Biochemist: The target is a VanZ family protein from the bacterial candidate phyla.

Target sequence: MSVRALWWVLFLGYAGVIFWLSDSPLPPGVPFIELPGADRAYHFFEYGLLALLGLQAFSPPTRRRLWGVLVLCWLYGLSDEIHQIWVPGRTADLLDWLVDGLGIFTAGWLWMRWRRL

Starting minibinder: DPFEQAFFNFVVHLLQRIIFKLEQLIEKNNLNSREARELLRELRRLLRELQRAVRNPDRDEEEIIELVIEIIREIIELAIEIFEEIARQQ

Structure prediction before any mutation:
Amino acid sequence: MSVRALWWVLFLGYAGVIFWLSDSPLPPGVPFIELPGADRAYHFFEYGLLALLGLQAFSPPTRRRLWGVLVLCWLYGLSDEIHQIWVPGRTADLLDWLVDGLGIFTAGWLWMRWRRL
Amino acid sequence: DPFEQAFFNFVVHLLQRIIFKLEQLIEKNNLNSREARELLRELRRLLRELQRAVRNPDRDEEEIIELVIEIIREIIELAIEIFEEIARQQ
Repeated sequence: MSVRALWWVLFLGYAGVIFWLSDSPLPPGVPFIELPGADRAYHFFEYGLLALLGLQAFSPPTRRRLWGVLVLCWLYGLSDEIHQIWVPGRTADLLDWLVDGLGIFTAGWLWMRWRRL
Repeated sequence: DPFEQAFFNFVVHLLQRIIFKLEQLIEKNNLNSREARELLRELRRLLRELQRAVRNPDRDEEEIIELVIEIIREIIELAIEIFEEIARQQ
């Protein structure tokens, strides 16, 4: 399996894991980490990682491809938030989607710095 | 570093959610596998060790990385055992 194919497997597989985890109620009170804004921070890193994997899978990107990947990831986050309307114990939350975007675009900015674009 | 702490917290939450989903899969399919139960017990122990390591003010990043790798390996083994047991119950 080529390195490029590995990145595609990781990107699509992780997108699948995000959906799989969001397709059920949150675990009952897992008390090991209780930081203010922990739910928001989770969304930030979750979608930031998705964006990094997507950028690697589409590498080397033109500027157009870079923005396309980031927008695609953010639309995926919206679809996942909409999906949560039908999941018991979950709610669609626009602030979570905005934080998804923060994670995605932060990851895009960092990725550009690392690649010197 | 607050950013690094938040990242490690995310890793712990992600692993917890994955383990919880695998647990639900076992319960939903009424799987009766001693191997799966032992893997779950070990995963919970490793997760507690990871939580402790992440909360330590003098964090040892190498220890954290090693624990994460081990947890991922055990998750893969548990997923394989679940798949095989479902196939056996067919």

All structures and binding outcomes here are predictions, with no experiments behind them.

Does R17Q strengthen the binder's hold on the target?

Structural biologist: No, predicted binding gets weaker, so the starting design remains the current lead. R17, in binder helix 1, lies against target L21, L26, P27 and Y42, close to the like-charged target R90. Glutamine removes that possible repulsion, yet the variant cannot be placed reliably. Arginine's long reach may be worth more than its charge costs.

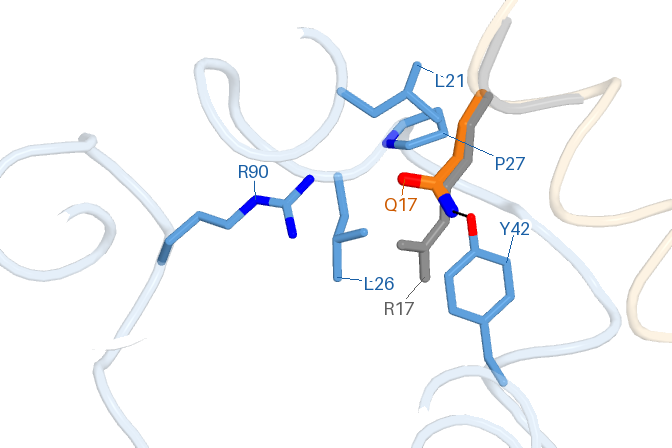
R17Q beside target L21, L26, P27, Y42 and R90, with the old side chain gray, the new one orange and target residues blue. Throughout, dashed lines are the polar contacts of just the one model drawn; the description keeps to bonds found in a majority of the models.

Biochemist: Is the A6V version a better binder than the current lead?

Structural biologist: No, it is predicted to be far poorer. A6, in binder helix 1, sits against target F45, and with valine no dependable binding arrangement emerges. The helix probably approaches that ring too closely to fit a branched side chain.

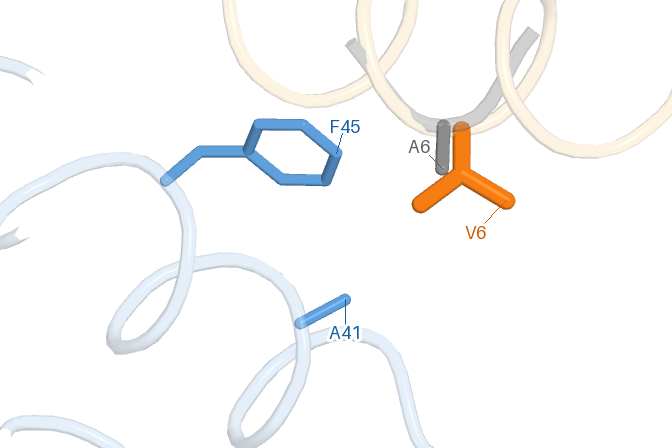
A6V with target A41 and F45.

Biochemist: How does Q16Y stack up against the current lead?

Structural biologist: Far ahead in predicted binding, and it becomes the current lead. Q16, in binder helix 1, touches target V30. Tyrosine spreads along the target loop at P27, G29, V30 and P31, and hydrogen-bonds to the backbone of P28. Elsewhere, binder V12 gains target P31, while binder K21 loses its packing against target S24. A broad ring with a polar tip seems well suited to this loop's prolines and exposed backbone.

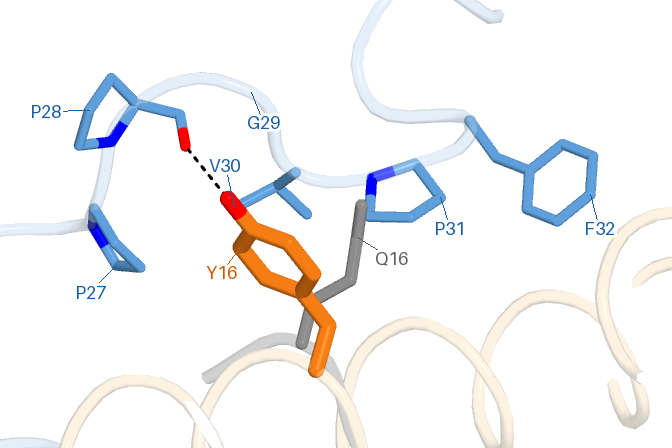
Q16Y along the target loop from P27 to F32.

Biochemist: With Y16 in place, does K21E tighten the hold?

Structural biologist: No, predicted binding gets much weaker. K21, in binder helix 1, rests against target W20 and hydrogen-bonds to its backbone and to target S24. The glutamate variant has no trustworthy placement. A likely reason is that a carboxylate cannot donate hydrogen bonds as lysine does, and would repel a backbone oxygen.

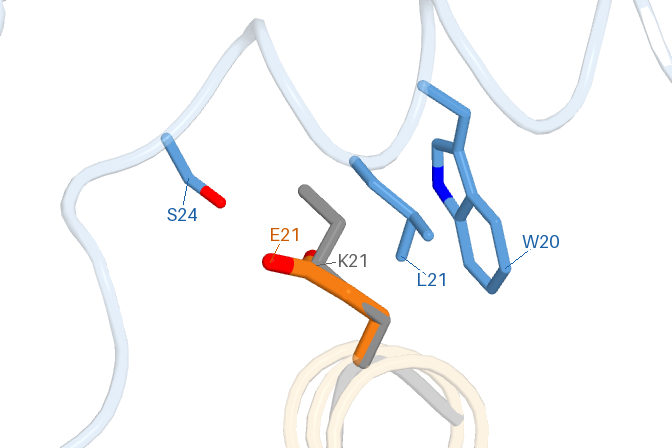
K21E laid onto the earlier design's pose, with target W20, L21 and S24.

Biochemist: Does N9T make a better binder?

Structural biologist: No, a poorer one, by prediction. Either side chain at this helix 1 position meets target F32. However, binder V12 loses target P31 and F32, and binder Y16 loses target G29, while binder H13 and K21 gain packing against target I33 and S24, respectively. The branched threonine may shift how the loop sits along the helix.

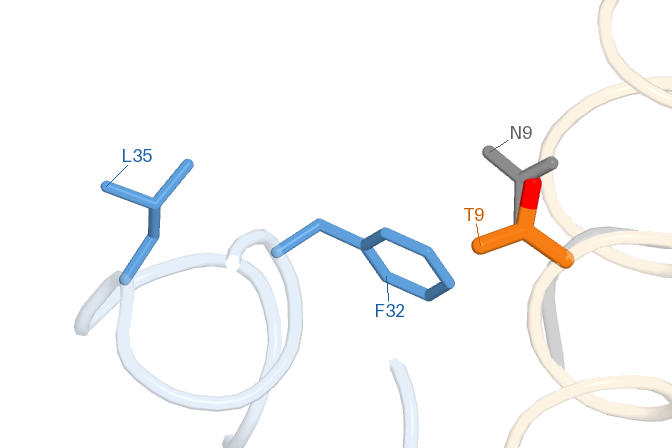
N9T with target F32 and L35.

Biochemist: Where does F3D stand against the current lead?

Structural biologist: Behind it in predicted binding. F3, near the start of binder helix 1, nestles against target F44 and F45, whereas aspartate only grazes F45. A short, charged side chain is presumably a poor partner for this aromatic patch.

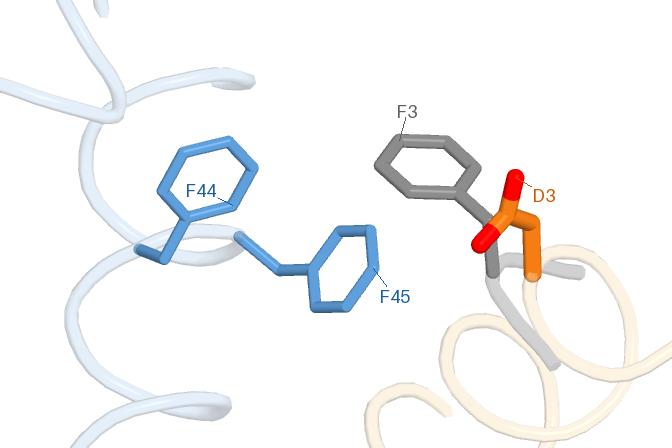
F3D with target F44 and F45.

Biochemist: Does K21R strengthen binding?

Structural biologist: No, predicted binding stays roughly where it was, and lysine is kept. Arginine preserves the contact with target W20 and the hydrogen bond to its backbone. It also leans on target L21 and S24, though the hydrogen bond to S24 goes. Taken with K21E, this suggests the position suits a long, positively charged donor.

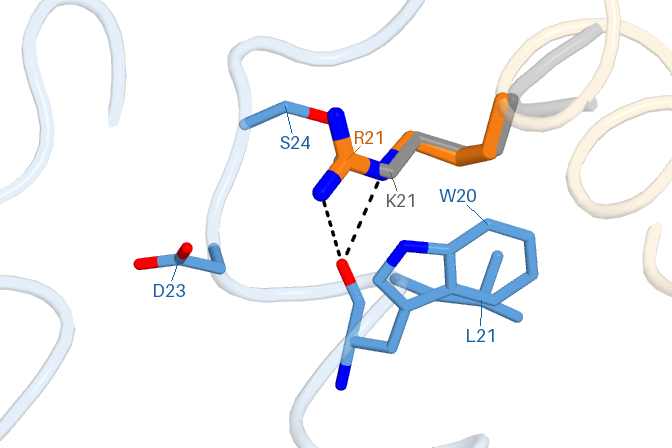
K21R with target W20, L21, D23 and S24.

Biochemist: Is the I18F version a better binder?

Structural biologist: No, it is predicted to be poorer. I18, in binder helix 1, fits against V17 and L21 on a target helix. Phenylalanine keeps target V17 but trades L21 for W20. Both side chains are hydrophobic, so shape is the likelier problem.

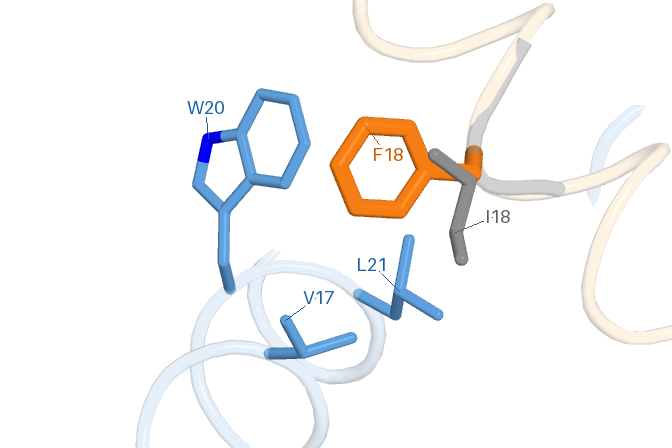
I18F with target V17, W20 and L21.

Biochemist: And how does I18Y compare with the current lead?

Structural biologist: Far behind in the predictions. Isoleucine's fit against target V17 and L21 gives way to an uncertain binding arrangement. Tyrosine may combine the awkward bulk of a ring with the cost of burying a hydroxyl on a greasy surface.

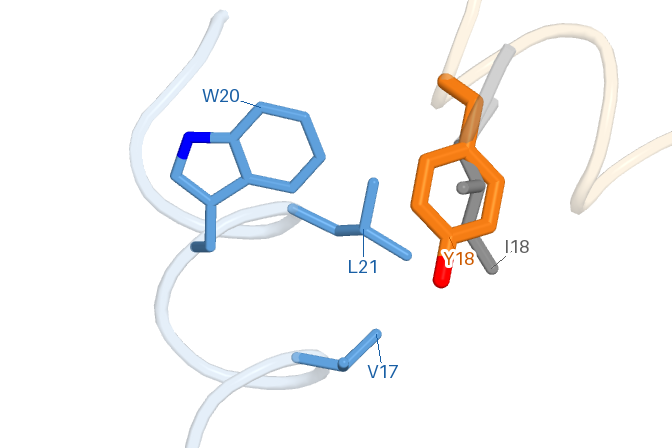
I18Y with target V17, W20 and L21.

Biochemist: Does Y16V improve the binder's grip?

Structural biologist: No, modelled binding gets weaker. Valine retains target P27 but gives up G29, V30, P31 and the hydrogen bond to the P28 backbone. Binder V12 and Q51 also lose target P31, binder H13 swaps target V30 for I33, and binder K21 gains packing against target S24. This step suggests that hydrophobicity alone cannot replace tyrosine's reach and hydroxyl.

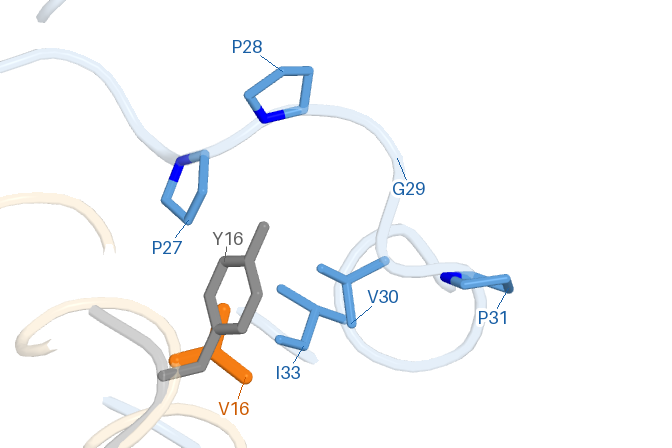
Y16V with target P27 through P31 and I33.

Biochemist: Is V54L a better binder than the current lead?

Structural biologist: No, they are predicted to be on par, so valine stays. V54, in binder helix 2, touches target F32, while leucine finds no consistent partner on the target. That contact appears to contribute little.

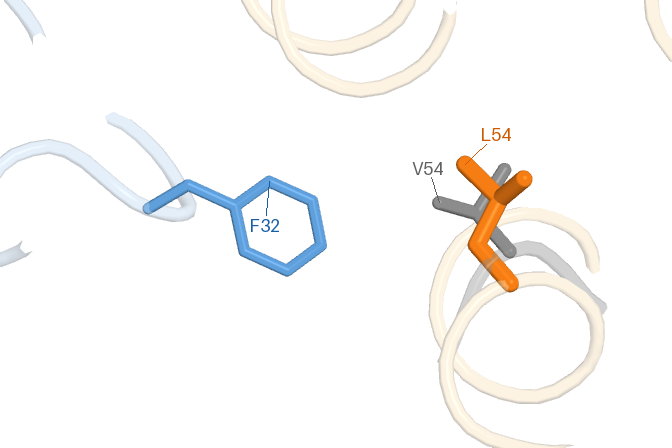
V54L with target F32.

Biochemist: How does H13I stack up?

Structural biologist: Ahead in predicted binding, so the current lead now carries Q16Y/H13I. Histidine and isoleucine at this helix 1 position both contact target V30 and Y42, so the contacts do not explain the gain. Possibly a nonpolar side chain is easier to bury there than histidine, whose ring nitrogens need hydrogen-bond partners.

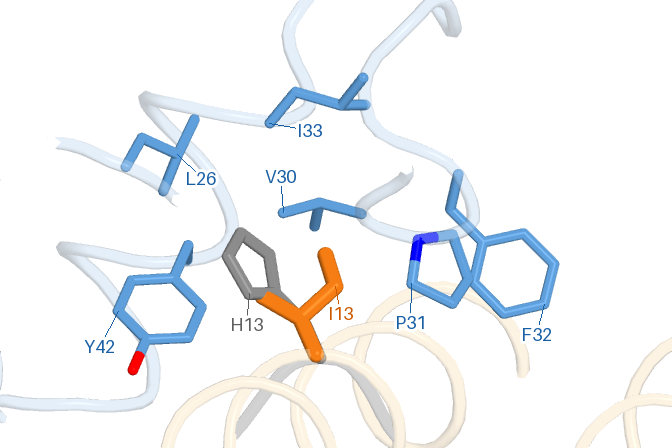
H13I with target L26, V30, P31, F32, I33 and Y42.

Biochemist: On that background, does L14F strengthen the hold?

Structural biologist: No, predicted binding is about unchanged, and leucine stays. L14, in binder helix 1, only brushes target Y14, L21 and Y42. Phenylalanine settles against them and reaches target V17 too. The contacts leave it unclear why this fuller packing brings no benefit.

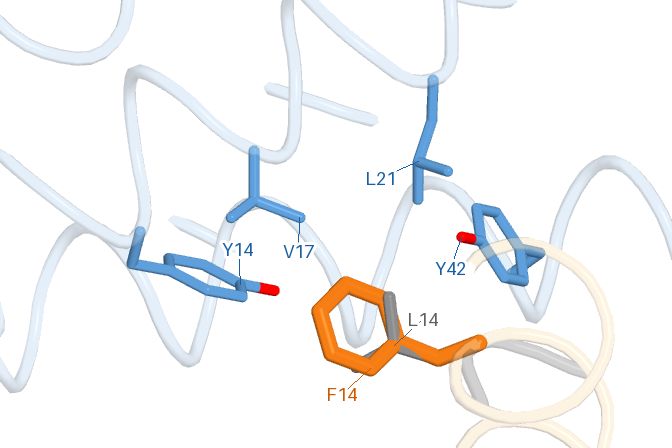
L14F with target Y14, V17, L21 and Y42.

Biochemist: Is the Q51E version a better binder?

Structural biologist: No, the predictions put it on par with the current lead, which keeps glutamine. Q51, in binder helix 2, meets target P31, and glutamate meets both P31 and F32. Neither target residue offers a complementary charge, which may be why the acid adds nothing evident.

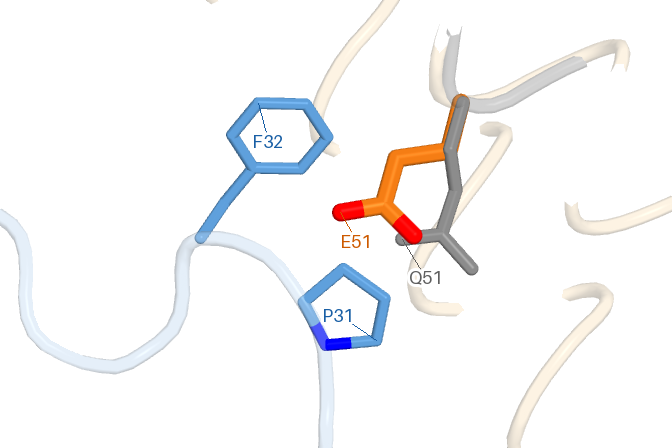
Q51E with target P31 and F32.

Biochemist: How does F20W fare against the current lead?

Structural biologist: Roughly level in predicted binding, so it is not carried forward. At this position in binder helix 1, either ring lies against target P27 and P28. Aromatic faces pair well with prolines, and phenylalanine seems to cover the useful surface already.

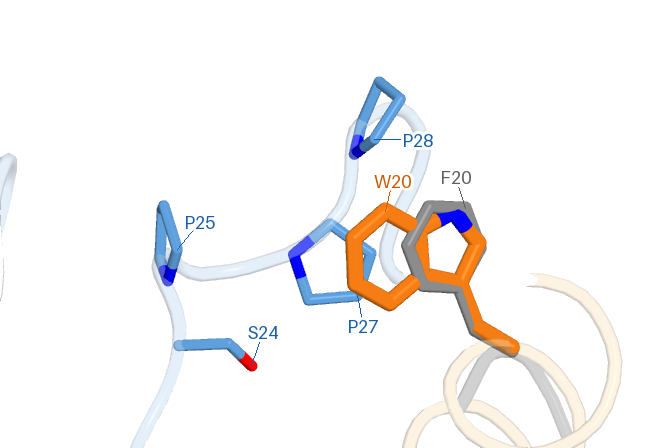
F20W with target S24, P25, P27 and P28.

Biochemist: Does Q51I strengthen binding?

Structural biologist: No, computed binding stays about the same, and glutamine remains. Isoleucine touches target P31, as glutamine does. With polar, acidic and hydrophobic side chains faring alike, this binder position looks tolerant.

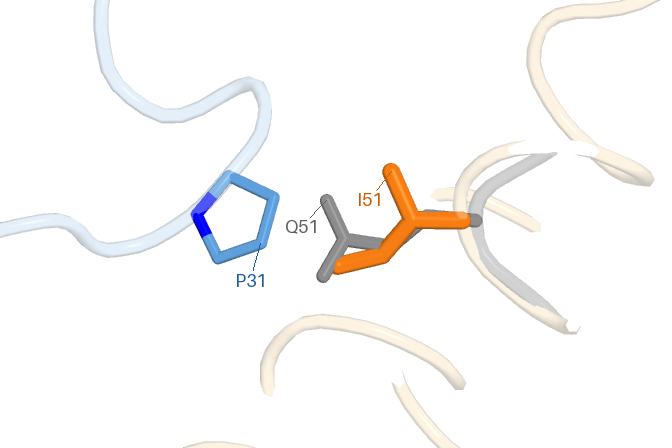
Q51I with target P31.

Biochemist: Which design comes out best overall?

Structural biologist: Q16Y/H13I, which is predicted to bind far better than the starting design and has a confidently modelled interface.

Final sequence: DPFEQAFFNFVVILLYRIIFKLEQLIEKNNLNSREARELLRELRRLLRELQRAVRNPDRDEEEIIELVIEIIREIIELAIEIFEEIARQQ

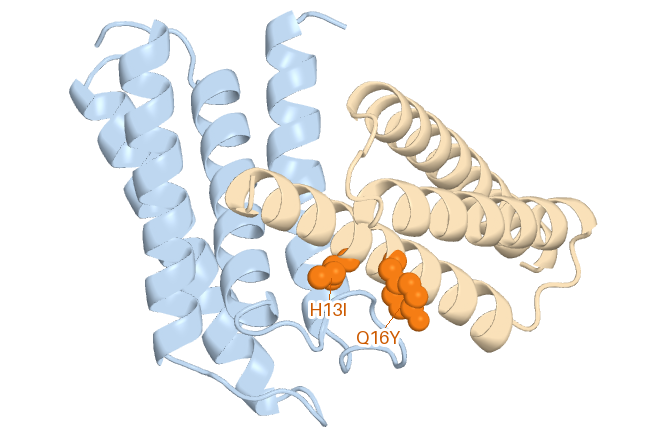
The whole final complex, with the target pale blue, the binder pale orange and the Q16Y/H13I side chains as orange spheres.

Biochemist: What does this target want from a binder?

Structural biologist: The predictions favor a largely hydrophobic face on binder helix 1, with a few well-placed hydrogen-bond donors. At one end, binder F3, A6, F7 and F10 gather around target F45. An aromatic ring is favored at position 3 and a small side chain at 6, while 7 and 10 are untested.

In the middle, they favor isoleucine at binder position 13, against target V30 and Y42, and above all tyrosine at 16, which covers the target's proline-rich loop and, in the final design, hydrogen-bonds to the backbone of P28 and G29. Arginine is favored at binder position 17, where it ends up hydrogen-bonded to target Y42 and the L21 backbone. Further along the binder, isoleucine suits 18, phenylalanine or tryptophan suits 20, and lysine or arginine suits 21.

The binder edits to avoid, on these predictions, are acids at 3 or 21, valine at 6 or 16, threonine at 9, glutamine at 17 and aromatic rings at 18. Extra bulk at 14 and the edits tried at 51 and 54 in helix 2 make little difference, so touching more of the target does not by itself improve predicted binding.